Point mutations in a helical minibinder against a bacterial DUF3892 protein

A site built largely from β-strands and loops, with aromatic, aliphatic and charged side chains close together, requires a binder to cover nonpolar surface without stranding polar groups away from water. The target here, a bacterial DUF3892 domain-containing protein, posed this problem to a 92-residue minibinder. All structures and binding effects described below were predicted by computation, and none was measured.

Target sequence: MTVRIYQVHMEGGEEHEHIAEVAWVNVADPNEKGTSSRSGMVQWLEEAPSHRAIVSDGMSSVEVGVVNATPKYLRTHADGKWTNNLLALPRY

Starting binder sequence: MSAEEFLRILLERARALLKEVQESPEGDSEMVEGLVLAIATIERIVERYERRGASEAEIARDWKTAYRLYRNLTRIERELERRKRERAAAQQ

Predicted complex (target, then binder):
Amino acid sequence: MTVRIYQVHMEGGEEHEHIAEVAWVNVADPNEKGTSSRSGMVQWLEEAPSHRAIVSDGMSSVEVGVVNATPKYLRTHADGKWTNNLLALPRY
Amino acid sequence: MSAEEFLRILLERARALLKEVQESPEGDSEMVEGLVLAIATIERIVERYERRGASEAEIARDWKTAYRLYRNLTRIERELERRKRERAAAQQ
Repeated sequence: MTVRIYQVHMEGGEEHEHIAEVAWVNVADPNEKGTSSRSGMVQWLEEAPSHRAIVSDGMSSVEVGVVNATPKYLRTHADGKWTNNLLALPRY
Repeated sequence: MSAEEFLRILLERARALLKEVQESPEGDSEMVEGLVLAIATIERIVERYERRGASEAEIARDWKTAYRLYRNLTRIERELERRKRERAAAQQ
């Protein structure tokens, strides 16, 4: 199952570790939408390799990964490098 | 005009445009998906204003979101109208 993260809720700052919640939609079923806490999304991504999250602008997409920190947090990556696409998303 | 007021105007504009796209043979699934996501994005921001308001940082981000959505809605409107004109000309 692949979800598209399209909006973020920030708490405590404006860096990646401050993404506290994400809004997502199932790419295969646009009627399946929701929100997940940072820890909930991290856990879901780590449960199975078939669980994937992306950020997309309709033309291209980048994969969302888990940064191994304390606590773990979300960040996009491409070409072996971390990127900042989650921070560019609309806030809620 | 506040960011919240502008976003509420954009929300009504997006809802009306979605209905028009869905009812028009010139509409396509990309337009529908973009409008559905725009509506969901704005609804979540408006819900934040209703529940807890917004900080100065959130308001600044909301203006960025509003401007991006304004441009996207305008682009979709222009494309739909362009297609309608082309169809009308082809039937003459």

The starting design met the target through helices 2 and 3. Each step made one mutation in the template, meaning the best binder design up to that point, and was judged against it.

Step 1 made T65Y in helix 3, where the threonine rested against target P90. Predicted binding was greatly reduced. The variant could not be placed on the target with confidence, so its contacts were unknown, but a phenol ring may have been too large for the space beside the proline.

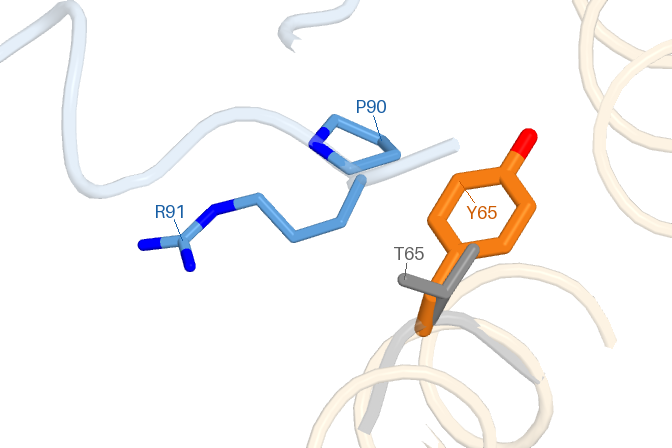
T65Y overlaid on the template pose near target P90 and R91, with the old side chain gray, the new one orange and target residues blue. Dashes in these pictures mark polar contacts in a single prediction; the discussion ignores those that don't recur across predictions.

Step 2 introduced E33L in helix 2, replacing a glutamate that had no consistent contact with the target. Predicted affinity rose, and this variant became the template. The leucine lay against P30 in a target loop, and elsewhere binder R61 gained a salt bridge to target E14. A proline ring offers a nonpolar surface, which probably suited leucine better than a carboxylate, although the new salt bridge may also have contributed.

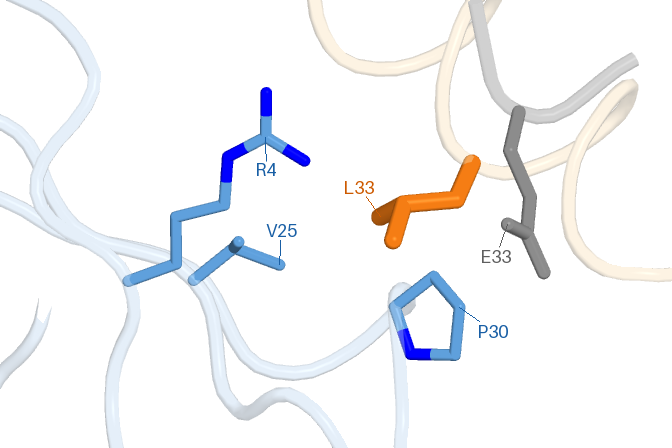
E33L with target R4, V25 and P30.

In step 3, R52V changed a binder loop arginine that only grazed target H9 and Y92. Computed binding went down sharply. The valine made no lasting contact with the target. So marginal a contact did not readily explain the size of the loss, and an effect on overall charge or loop shape was possible.

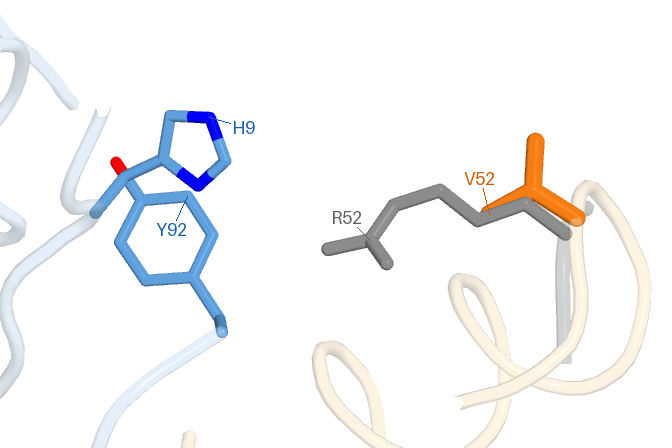
R52V with target H9 and Y92.

Step 4, R44A, shortened a helix 2 arginine that hydrogen-bonded to target Y6 and lay across target Q7, A23 and Y92. The variant was expected to be a much weaker binder. No reliable binding arrangement emerged. A methyl group presumably could not span the surface that the long arginine had covered, and it offered neither a charge nor a hydrogen-bond donor.

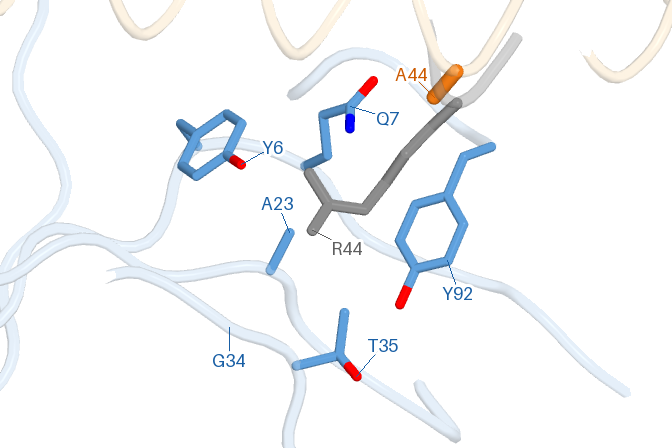
R44A with target Y6, Q7, A23 and Y92.

Step 5 tested T41Q in helix 2. The threonine formed a backbone hydrogen bond with target Q7 and fitted against both that residue and target P90. The mutation was predicted to be strongly deleterious, and the position of the binder became uncertain. Glutamine has the same backbone groups as threonine, so the likelier cause was its longer, more polar side chain in a spot suited to a compact one.

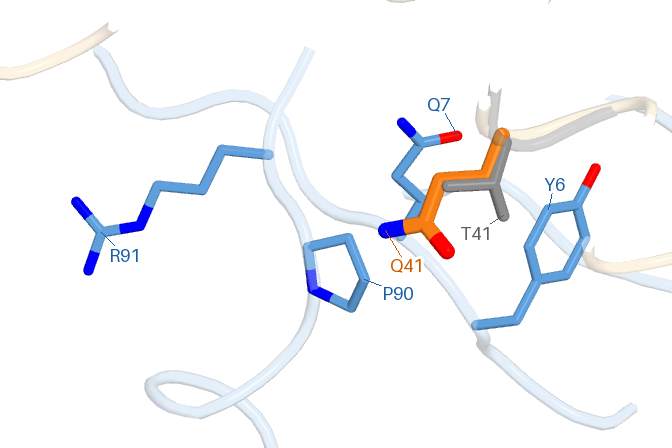
T41Q overlaid on the template pose, with target Y6, Q7, P90 and R91.

In step 6, L37S replaced a helix 2 leucine that sat on the target strand residues R4, Y6 and V25. Predicted affinity fell steeply. Of those partners, serine kept only Y6, and target Q7 lost both its backbone hydrogen bond with binder T41 and its contact with binder R44. New contacts from binder V32 to target P30 and from binder L33 to target V27 did not compensate, nor did a hydrogen bond from binder R75 to the backbone of target D57. The nonpolar bulk of leucine appeared to help seat the neighboring turns of the helix.

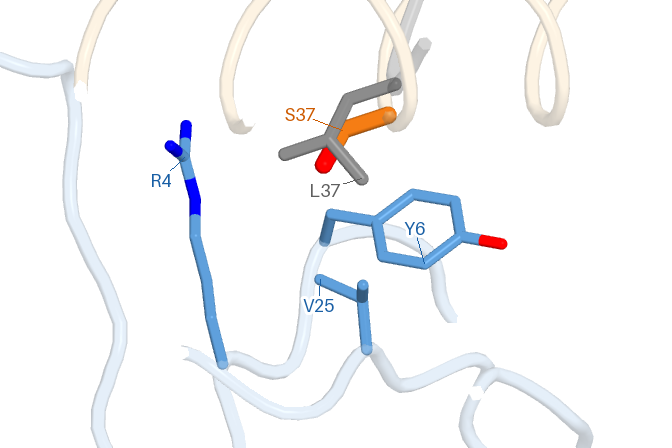
L37S with target R4, Y6 and V25.

Step 7 made E30N in helix 2, at a glutamate that lightly brushed target G58. Predicted binding was reduced. The asparagine had no persistent partner on the target, and the contacts gave little explanation. The lost charge or the lower helix propensity of asparagine may have mattered.

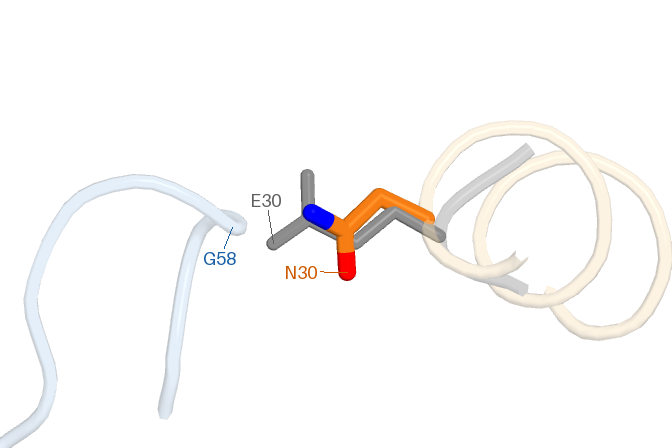
E30N with target G58.

Step 8, L33M, altered the binder leucine that lay against target P30. Computed binding went down by a wide margin, and the model gave no dependable placement. Methionine is also nonpolar, which suggested that the branched, less flexible shape of leucine mattered as well as its hydrophobicity.

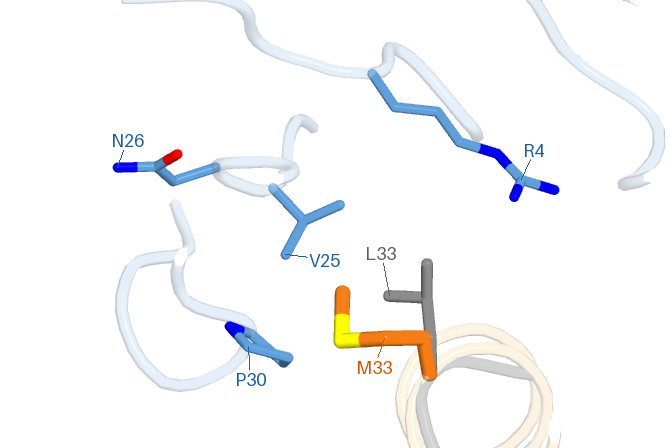
L33M overlaid on the template pose, with target R4, V25, N26 and P30.

In step 9, V36W enlarged a helix 2 valine that touched target K33. This was predicted to be highly deleterious. The bound arrangement was left unresolved. Valine can lie along the methylene groups of a lysine, whereas the much larger indole may have held the helix away from the target.

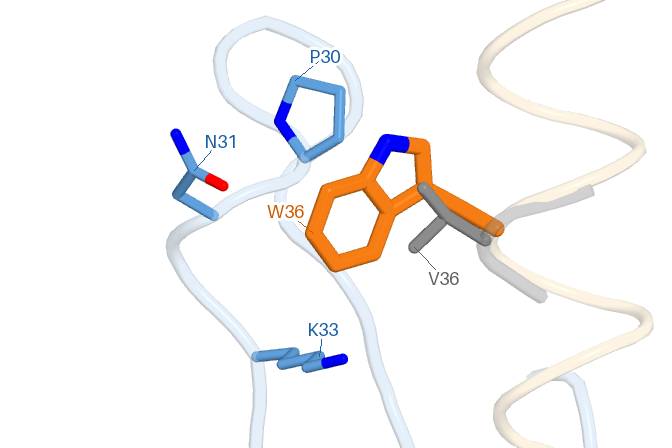
V36W with target P30, N31 and K33.

Step 10 returned to the binder loop with R52S, replacing the arginine at the fringe of target H9 and Y92. Predicted affinity fell markedly. Like valine, serine held no regular contact with the target. Since a polar and a nonpolar replacement behaved alike, the reach or positive charge of arginine seemed important, though its sparse contacts could not establish this.

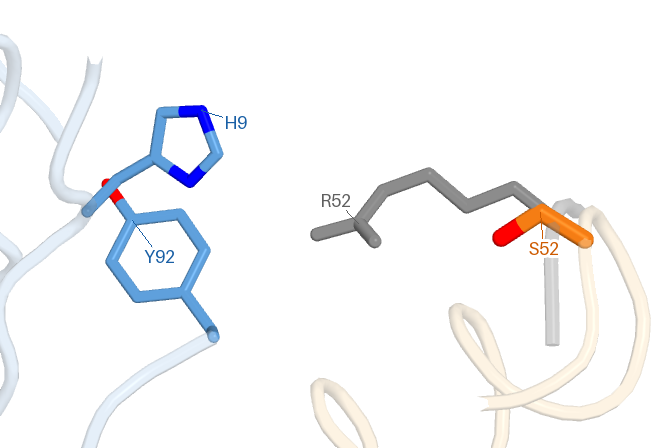
R52S with target H9 and Y92.

Step 11 introduced T41Y at the threonine that met target Q7 and P90 and shared a backbone hydrogen bond with Q7. Predicted binding was severely reduced, with no well-defined complex. Tyrosine and glutamine differ chemically but are both larger than threonine, which pointed to limited room at this position.

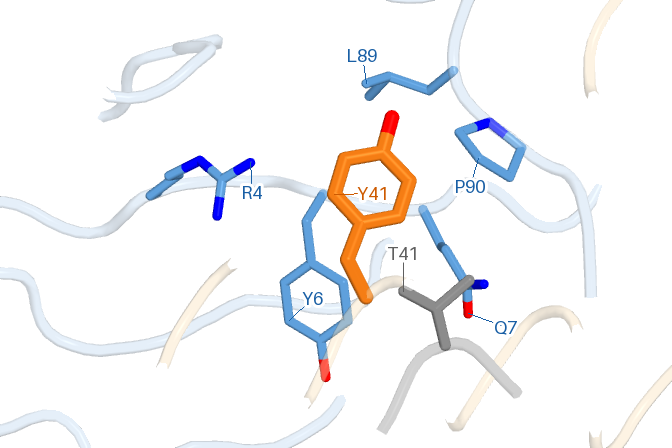
T41Y with target R4, Y6, Q7, L89 and P90.

In step 12, L33K put a charged side chain in place of the leucine on target P30. The result was expected to be a far weaker binder. It adopted a different pose, in which the new lysine only skimmed target E63. Leucine had thus outperformed glutamate, methionine and lysine, consistent with a preference for a branched hydrocarbon beside the proline.

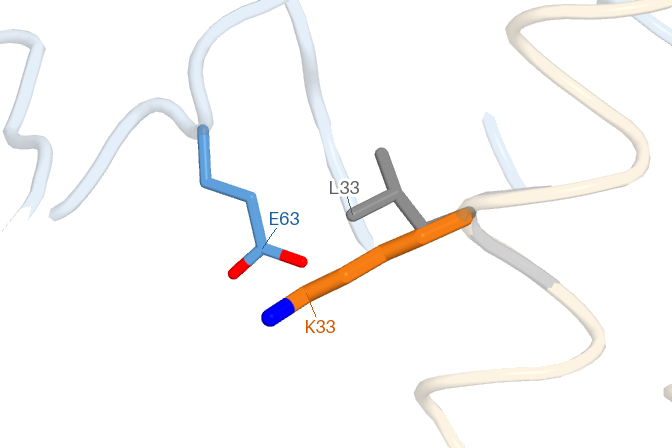
L33K with target E63, the earlier binder overlaid on the variant's pose.

Step 13 made R44K, exchanging the arginine that hydrogen-bonded to target Y6 and contacted target Q7, A23 and Y92. Computed binding went up, and the mutation was carried forward to give the template E33L+R44K. Lysine kept the contacts with Q7, A23 and Y92 but showed no hydrogen bond to Y6, so that bond was evidently dispensable. Taken with the alanine result, this suggested a need for a long, positively charged side chain, with the slimmer lysine perhaps fitting more easily than a broad guanidinium group.

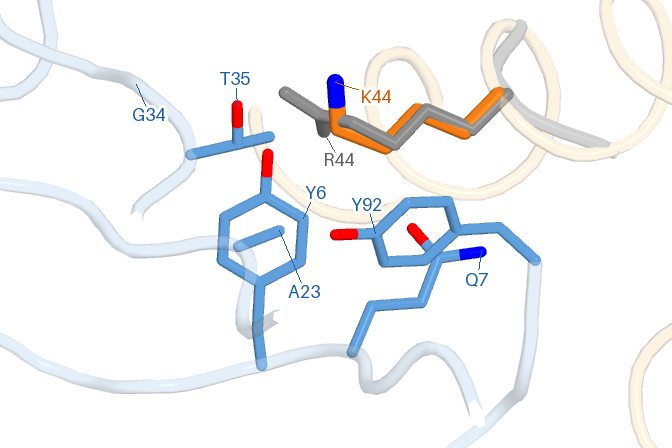
R44K with target Y6, Q7, A23 and Y92.

Step 14, R48G, removed a helix 2 side chain that in this template hydrogen-bonded to the backbone of target R91 and leaned on target Y92. Predicted affinity fell a long way, and the variant had no trustworthy placement. Glycine could supply neither side-chain interaction with the target's C-terminal residues, and it may also have loosened the helix.

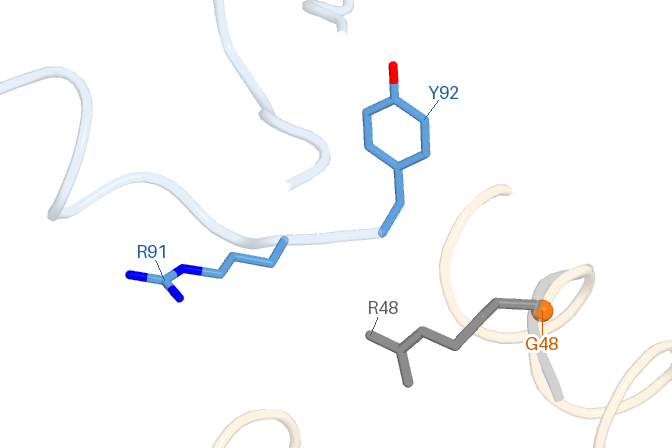
R48G overlaid on the template pose, with target R91 and Y92.

Step 15 tried R48F, placing an aromatic ring where the same arginine met the backbone of target R91 and touched target Y92. The mutation was predicted to be very deleterious. No binding mode could be assigned with confidence. Phenylalanine retains bulk but, like glycine, lacks a charge and a side-chain donor, so the polar end of arginine was probably what this position required.

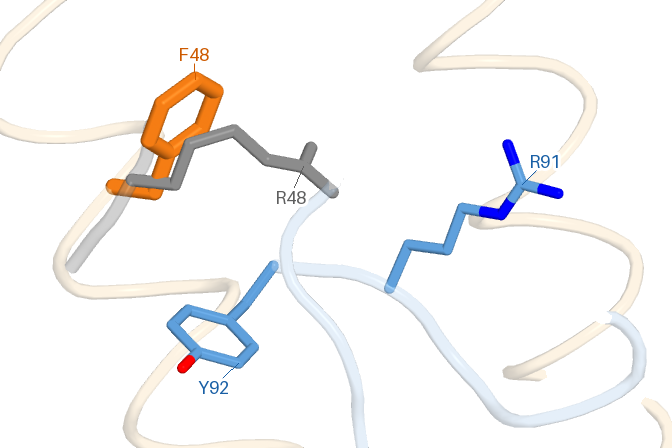
R48F overlaid on the template pose, with target R91 and Y92.

In step 16, L37I exchanged the leucine on target R4, Y6 and V25 for its isomer. Predicted binding was improved, and the template became E33L+L37I+R44K. Isoleucine touched the same residues, while binder K44 gained a hydrogen bond to target Y6. Moving the branch nearer the backbone may have refined the fit against the strands. As with serine, a change here affected contacts two helical turns away.

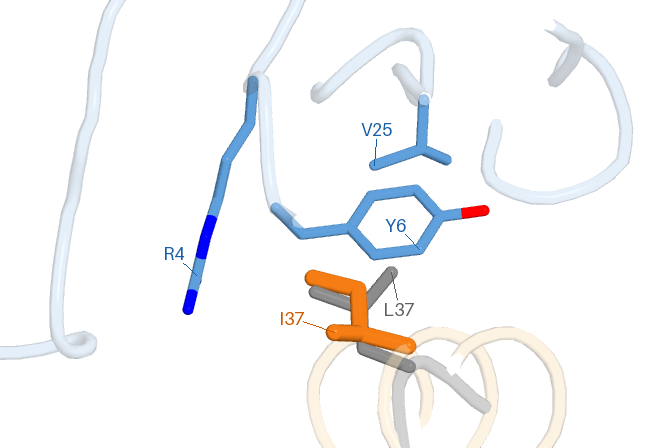
L37I with target R4, Y6 and V25.

Step 17, I37D, placed a carboxylate where the isoleucine contacted target R4, Y6 and V25. Computed binding went down drastically, and the geometry of the complex was uncertain. Aspartate might in principle pair with target R4, but the cost of burying its charge and losing nonpolar contact probably dominated, in keeping with the serine result.

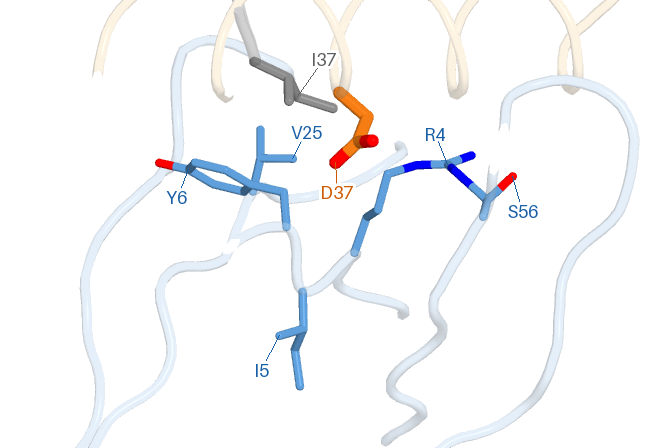
I37D with target R4, I5, Y6, V25 and S56.

Step 18 applied T41Y to the updated template, in which the threonine still had its backbone hydrogen bond with target Q7 and its contacts with Q7 and target P90. Predicted binding was again greatly reduced, and no convincing complex was obtained. The intervening mutations at binder positions 37 and 44 had apparently made no room for the ring.

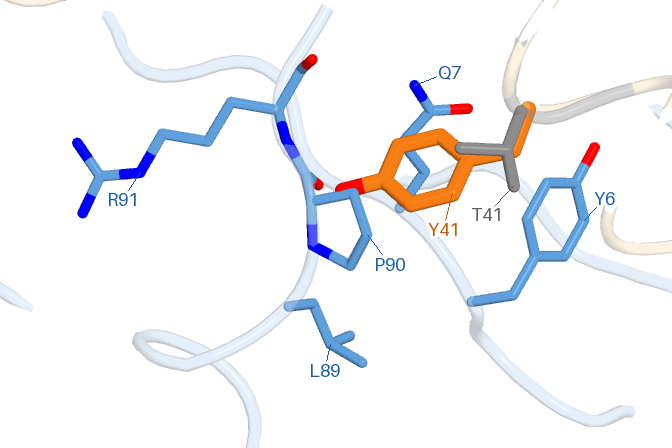
T41Y overlaid on the template pose, with target Y6, Q7, L89, P90 and R91.

The best design overall was E33L+L37I+R44K. It was expected to be a much stronger binder than the starting design, and its interface was modelled with confidence.

Final binder sequence: MSAEEFLRILLERARALLKEVQESPEGDSEMVLGLVIAIATIEKIVERYERRGASEAEIARDWKTAYRLYRNLTRIERELERRKRERAAAQQ

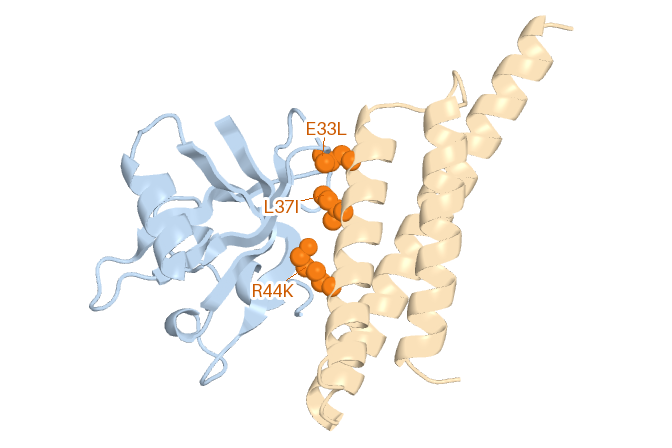
The final complex, with the target pale blue, the binder pale orange and the side chains changed by E33L+L37I+R44K as orange spheres.

The predictions favored a binder whose helix 2 presented aliphatic side chains of modest size, followed by long basic ones. Leucine at position 33 covered target V25 and P30, valine at 36 met target P30 and K33, and isoleucine at 37 sat on target R4, Y6 and V25. Binder A40, which was not varied, also touched target Y6. Compact threonines at 41 and at 65 in helix 3 suited the space around target P90. Lysine at 44 reached target Y6, Q7, A23 and Y92, and arginine at 48 held the backbone of target R91. Binder R61 lay against that same residue despite their like charges, a pairing left untested.

The predictions disfavored larger residues at binder positions 36, 41 and 65, polar or charged residues at 33 and 37, methionine at 33, and loss of the basic side chains at 44 and 48. They also favored keeping binder R52 and, less strongly, E30, although both made little direct contact with the target.